Student: The target is a PqqD family protein from a Flavobacteriaceae bacterium: MNKITKIKITKEEYKNISKYTAIPIGIVFLEEKKGCYLQGNKEDFEKLLDKLSNYFVEHGTDKKEEINAIGYNIERLIDKLSIIYDEN

The starting binder is a nanobody: QVQLQESGGGLVQAGGSLRLSCAVSGILRLFRILYWYRQAPGKQRELVAIISLDGVTGYADSAKGRFTISRDNTKNTVYLQMDNLKPEDTAVYYCNAFYRRRHYWGQGTQVTVSS

Here is the predicted structure of the unmutated complex.
């Protein structure tokens, strides 16, 4: 049985993720008193990370060969979601 | 502790080919986006190619149709195949990985394309 991971995000970050890609069904968005979270297993978060990375490649750079605002947003999201690889 | 090491550069005649390699160390699962950049003397560094962990690729207009980025996730290595090289491709080529809000750079490998 896969471990369930709960990752703190903002409402704005959730809206951006939803704009960029479909969120895997096994990941749920939670609103709690202390903040908002995404909750799911490691495999579903890996799928989400893959989808965000693919969107970055397709939309995260300008044809002028620079990372754009969408790209920087995705880099921040990848960093935040990558806590699934922490050893706890 | 991400370390990148490029190899495969050199001198080649116009119209020739080179294959660059970049060995990426550290935490394998964090290398979701890998890049090749280049910088010619007196010019700004420019993105050449990008690849996701799934193998989705993107290319600068100057590289499309001539360069191919690929990665071997079992060897933690990214490649840049450069075909039909032109003198304007002369530059130091850098691989780059994004990890924990940072872009990490190798030392670069010189590519020189003679007429």

Where do they meet?

Tutor: On a largely helical surface of the target, where acidic residues such as Asp50, Glu75 and Asp79 accompany the nonpolar Leu49, Phe56, Val57 and Ile78. All structures and outcomes here are computational predictions, not measurements. Numbering runs sequentially along each chain, without an antibody scheme. Every mutation is in the binder, and each trial is compared with the incumbent, the best design so far.

Student: Is predicted binding lost with asparagine in place of Arg32, in CDR1?

Tutor: Yes, it declines. Arg32 packs against the target's Leu49, forms a salt bridge with Asp50 and hydrogen-bonds to Tyr85. The shorter, neutral asparagine trades all that for contact with the target's Ile78, apparently a poor exchange.

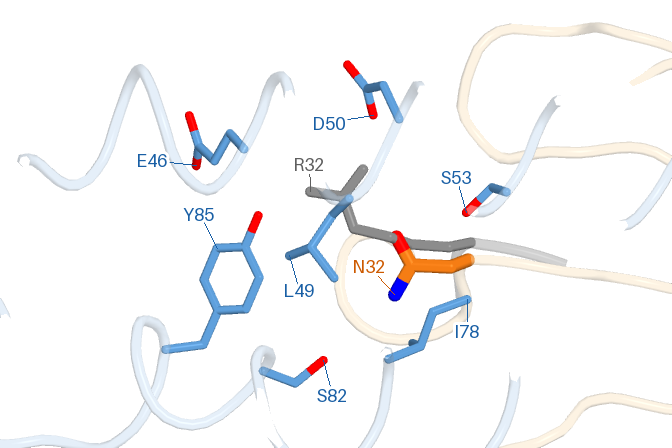
Asparagine in place of Arg32 near the target's Leu49, Asp50, Ile78 and Tyr85, with the old side chain gray, the new one orange and target residues blue. Throughout, dashed lines are the polar contacts of just the one model drawn; the text goes by what most predictions agree on, which may be fewer bonds.

Student: Tighter or looser binding after asparagine replaces Ser52, in CDR2?

Tutor: Looser, as modelled. Serine nestles against the target's Ser53 and Asn54, hydrogen-bonding to the latter. Asparagine bonds to both, but the binder's Ile50, Asp54 and Val56 each give up some packing. The larger side chain may crowd its neighbors off the surface.

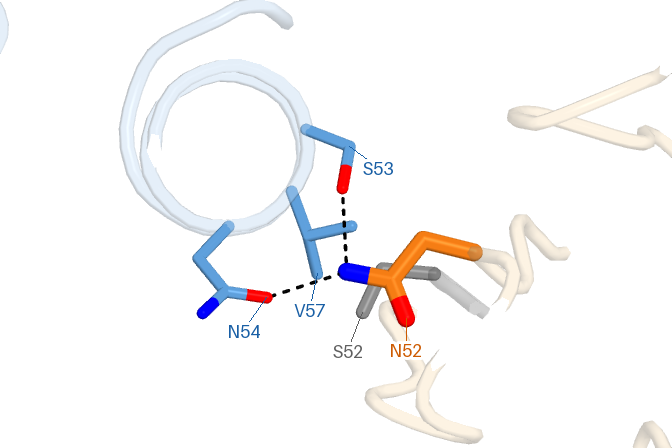
Asparagine in place of Ser52, with the target's Ser53, Asn54 and Val57.

Student: Does glycine in place of Arg101, in CDR3, reduce affinity?

Tutor: No, predicted affinity seems steady. The packing and salt bridge with the target's Asp79 go, but glycine's backbone hydrogen-bonds to that aspartate, which may compensate. Arg101 stays.

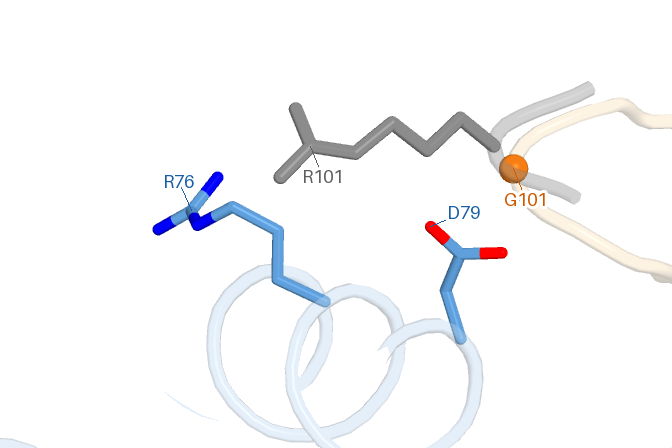
Glycine in place of Arg101, with the target's Arg76 and Asp79.

Student: Is tyrosine in place of Phe98, also in CDR3, expected to enhance or reduce affinity?

Tutor: Expected to enhance it. The ring still rests on the target's Glu75, and now also packs against Asp79 and hydrogen-bonds to it. The added hydroxyl is a natural donor for a carboxylate, which probably explains the gain. Tyr98 is carried forward.

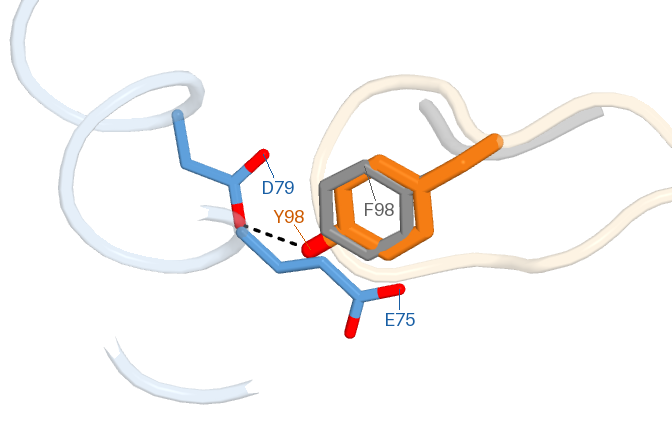
Tyrosine in place of Phe98, with the target's Glu75 and Asp79.

Student: Claim: a variant with phenylalanine in place of both Arg29 and Tyr35, in CDR1, binds about as well as the incumbent. True or false?

Tutor: False; it is predicted to bind better, and both mutations are kept. Position 29 has no lasting contact in either design, and either ring at 35 lies against the target's Phe56. The binder's Arg100 gains contact with the target's Ser82. Shedding a hydroxyl may suit the nonpolar Phe56, but neither mutation can be credited separately.

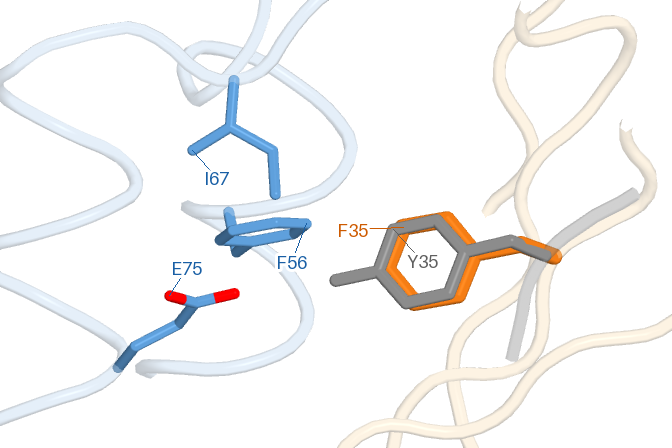
Phenylalanine in place of Tyr35, with the target's Phe56, Ile67 and Glu75.

Student: Is binding lost with phenylalanine in place of Ser52 and lysine in place of Gly58, both in CDR2?

Tutor: Yes, predicted binding falls sharply. Phe52 leaves the target's Asn54 and reaches Phe56 and Ile78, while Lys58 lies against Val57 and Thr61. The binder shifts, and its Arg32 abandons the target's Leu49, Asp50 and Tyr85 for Ser82. This trial alone cannot assign the blame.

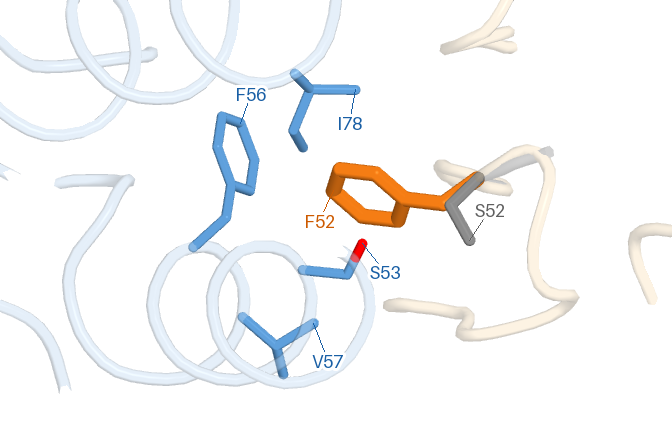
Phenylalanine in place of Ser52 near the target's Ser53, Phe56, Val57 and Ile78, with the old binder overlaid on the new pose.

Student: Tighter or looser with only the phenylalanine in place of Ser52?

Tutor: Far looser in the prediction, so this mutation suffices for a large loss. The binder docks differently, with the ring against the target's Phe56, Glu75 and Ile78. Presumably it cannot fit where serine sits.

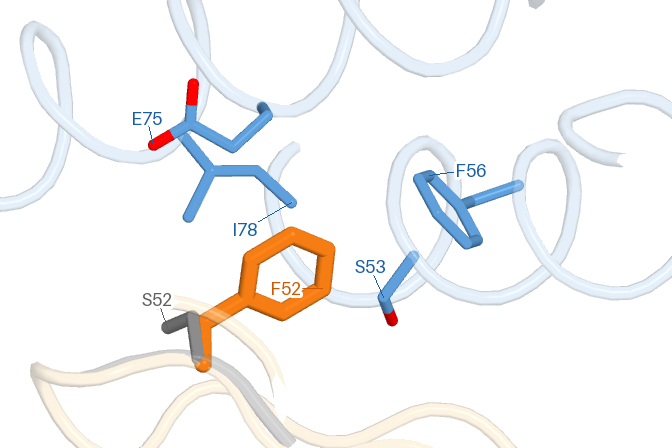
Phenylalanine in place of Ser52 near the target's Phe56, Glu75 and Ile78, with the old binder overlaid on the new pose.

Student: Does asparagine in place of Arg32, together with arginine in place of CDR3's Tyr99, reduce affinity?

Tutor: Yes, predicted affinity drops steeply. Tyr99 only grazes the target's Ser82 and Tyr85, whereas Arg99 forms a salt bridge with Asp79. But Asn32 holds on to nothing, and the binder's Tyr98 loses its hydrogen bond to Asp79. Arg99 may be competing for that carboxylate.

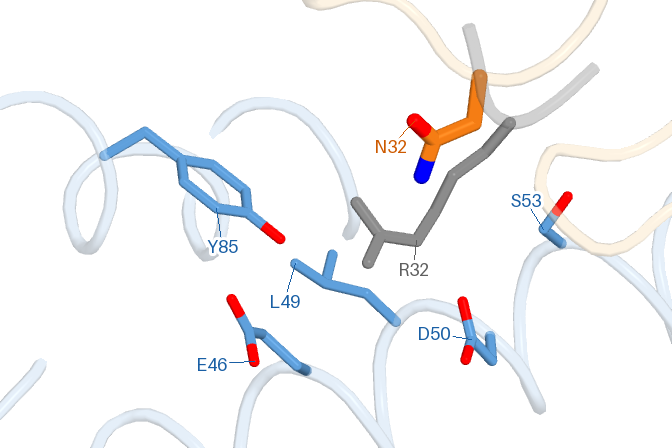
Asparagine in place of Arg32, with the target's Leu49, Asp50 and Tyr85.

Student: Is phenylalanine in place of Ser52, with asparagine in place of CDR2's Asp54, expected to enhance or reduce affinity?

Tutor: Expected to reduce it greatly. The binder again sits differently, with Phe52 against the target's Phe56, Glu75 and Ile78. Binder position 54 leaves the target's Asn54 and hydrogen-bonds to Ser82, without rescuing the design.

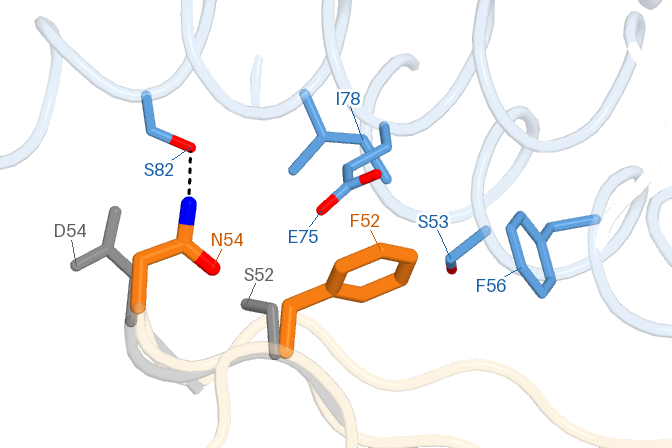
Phenylalanine in place of Ser52 and asparagine in place of Asp54 near the target's Phe56, Ile78 and Ser82, with the old binder overlaid on the new pose.

Student: Claim: lysine in place of Leu53, in CDR2, leaves binding about equal to the incumbent's. True or false?

Tutor: True, as computed. A positive charge might suit the target's Asp50, but lysine, like leucine, only brushes it. The binder's Phe29 and Leu30 gain contact with the target's Tyr85, to no clear benefit. Leu53 stays.

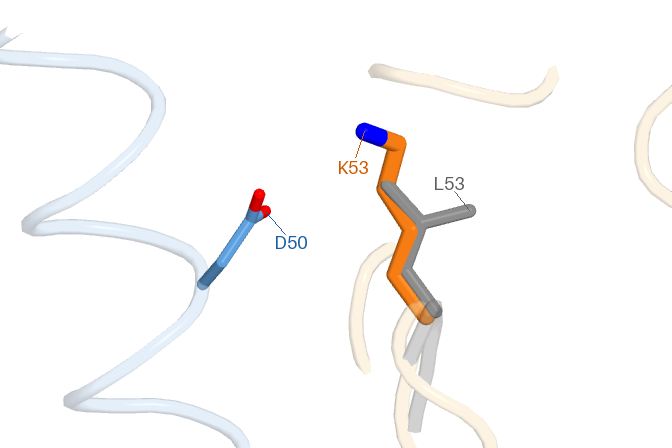
Lysine in place of Leu53, with the target's Asp50.

Student: Is binding lost with arginine in place of Tyr99 by itself?

Tutor: No, it's predicted to be preserved, though the mutation isn't adopted. Here arginine merely skims the target's Asp79, and Tyr98 keeps its hydrogen bond. The earlier steep drop therefore seems to need the change at 32 as well.

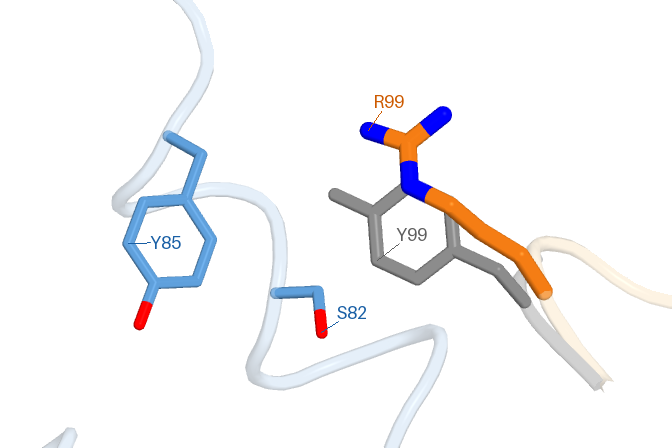
Arginine in place of Tyr99, with the target's Ser82 and Tyr85.

Student: Tighter or looser after asparagine alone replaces Arg32 in the current incumbent?

Tutor: Looser, by prediction. Asparagine makes only glancing contact with the target's Leu49, Asp50, Ser53 and Ile78. The incumbent's gains elsewhere do not seem to make arginine's salt bridge and reach dispensable.

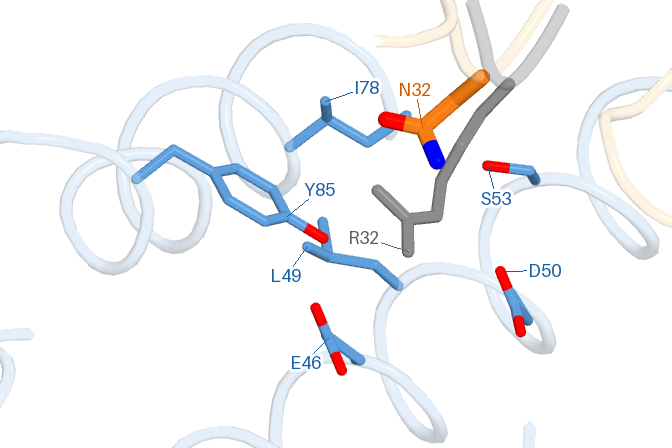
Asparagine in place of Arg32, with the target's Leu49, Asp50, Ser53, Ile78 and Tyr85.

Student: Does alanine in place of Ser52 reduce affinity?

Tutor: No, computed affinity seems steady. Alanine stays against the target's Ser53 but cannot hydrogen-bond to Asn54. Since asparagine keeps that bond and fares worse, small size appears to matter more here than the bond. Ser52 stays.

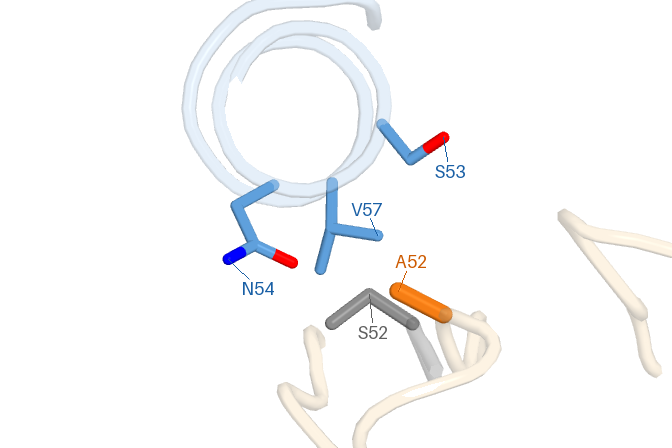
Alanine in place of Ser52, with the target's Ser53, Asn54 and Val57.

Student: Is glycine in place of Arg32 expected to enhance or reduce affinity?

Tutor: Expected to reduce it. Glycine has no lasting contact with the target. The binder's Phe31 picks up the target's Tyr85, and its Leu53 picks up Leu49, but nothing replaces the salt bridge to Asp50.

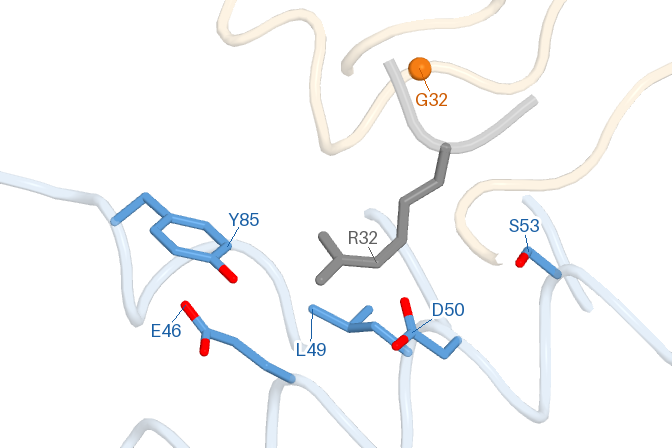
Glycine in place of Arg32, with the target's Leu49, Asp50 and Tyr85.

Student: Claim: with asparagine in place of Arg32 and phenylalanine in place of Ser52, the variant roughly matches the incumbent. True or false?

Tutor: False; it is predicted to bind far worse. The pose shifts, Asn32 finds no stable partner, and Phe52 again meets the target's Phe56, Glu75 and Ile78. The binder's Asp54 and Val56 lose their hold on the target's Asn54 and Val57, respectively. Neither mutation offsets the other.

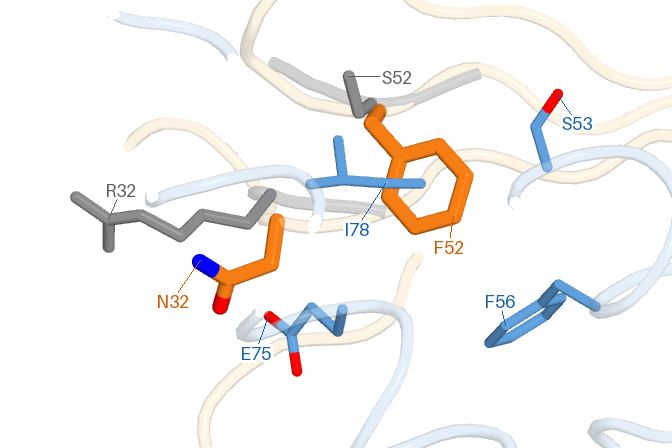
Phenylalanine in place of Ser52 and asparagine in place of Arg32 near the target's Ser53, Phe56, Glu75 and Ile78, with the old binder overlaid on the new pose.

Student: Is binding lost with asparagine in place of Val56, in CDR2?

Tutor: No, it's preserved in the model. Valine packs against the target's Asn54, Val57 and Glu58. Asparagine keeps the Asn54 contact and hydrogen-bonds to Glu58, seemingly an even trade of packing for polar bonding. Val56 stays.

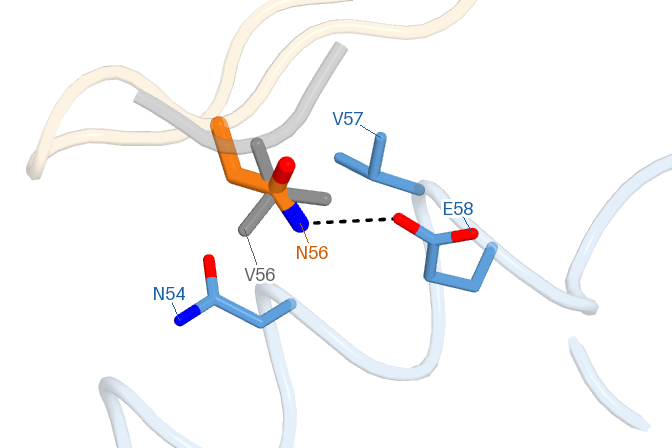
Asparagine in place of Val56, with the target's Asn54, Val57 and Glu58.

Student: Tighter or looser with lysine in place of Gly58 on its own?

Tutor: Tighter, as predicted, and Lys58 joins the incumbent. Glycine scarcely reaches the target's Val57. Lysine lays its hydrocarbon stretch against that valine and hydrogen-bonds to the side chain and backbone of the target's Thr61. Its earlier pairing with Phe52 evidently masked a useful mutation.

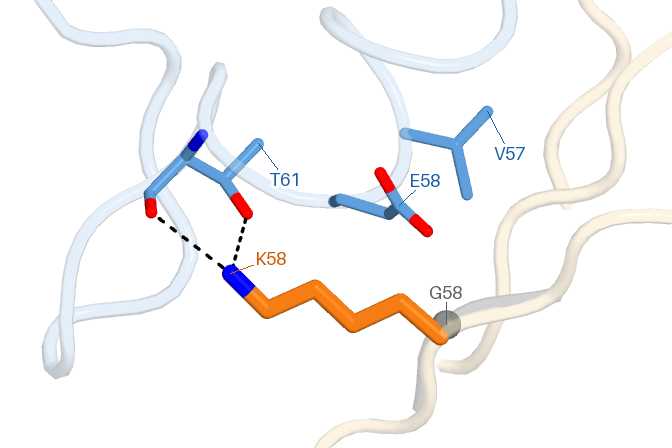
Lysine in place of Gly58, with the target's Val57, Glu58 and Thr61.

Student: With Lys58 present, does asparagine in place of Arg32 reduce affinity?

Tutor: Yes, modelled affinity decreases. Arginine's hold on the target's Leu49, Asp50 and Tyr85 again gives way to faint contacts. The lysine works on another patch and apparently cannot substitute.

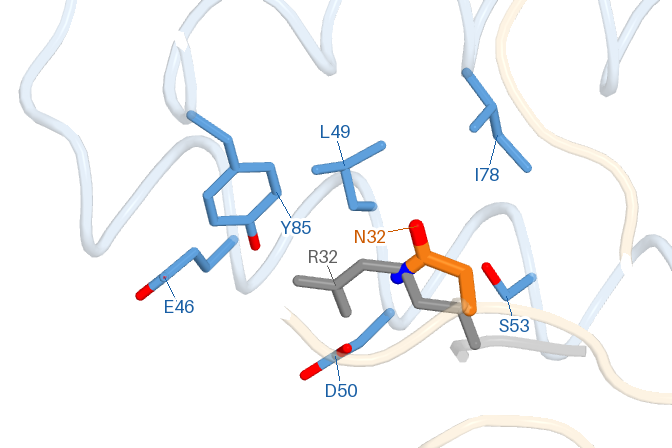
Asparagine in place of Arg32, with the target's Leu49, Asp50, Ile78 and Tyr85.

Student: Is asparagine in place of Asp54, by itself, expected to enhance or reduce affinity?

Tutor: Expected to do neither. It removes a negative charge close to the target's Asp50, but also loses the packing and hydrogen bond with the target's Asn54. The effects may cancel, and Asp54 stays.

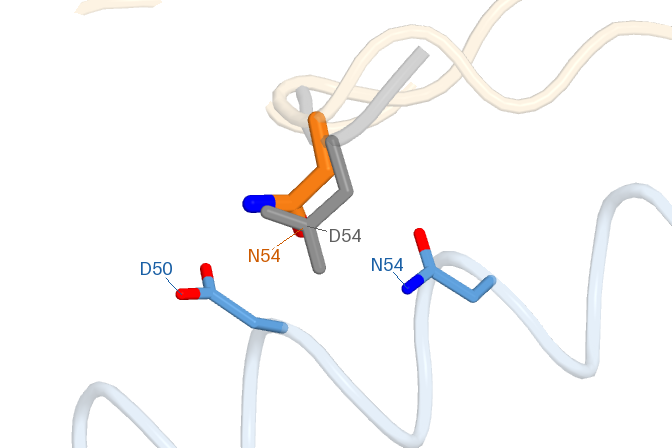
Asparagine in place of the binder's Asp54, with the target's Asp50 and Asn54.

Student: Which design comes out best overall?

Tutor: The one carrying Phe29, Phe35, Lys58 and Tyr98. It has a confidently modelled interface and is predicted to bind far better than the start: QVQLQESGGGLVQAGGSLRLSCAVSGILFLFRILFWYRQAPGKQRELVAIISLDGVTKYADSAKGRFTISRDNTKNTVYLQMDNLKPEDTAVYYCNAYYRRRHYWGQGTQVTVSS

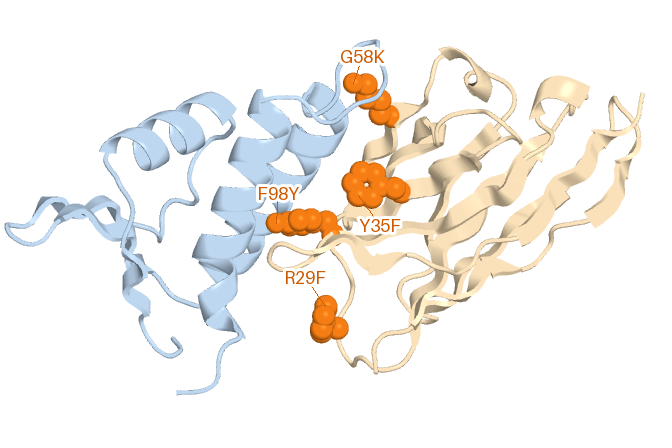
The final complex, with the target pale blue, the binder pale orange and side chains that differ from the start as orange spheres.

Student: What does this target want from a binder?

Tutor: The predictions favor arginine at binder position 32, spanning the target's Leu49, Asp50 and Tyr85, and a small residue, serine or alanine, at 52 against the target's Ser53. They favor tyrosine at 98 to hydrogen-bond with the target's Asp79, and lysine at 58 to reach its Val57 and Thr61. An aromatic ring at 35 meets the target's Phe56, though phenylalanine's benefit there is seen only alongside Phe29.

Binder positions 53, 54, 56, 99 and 101 each tolerate the single mutation tried, and extra positive charge does not automatically help on this acidic surface. The predictions argue against shortening Arg32, especially alongside Arg99, and most consistently against bulk at 52, where new hydrophobic contacts come at the cost of the binder's pose.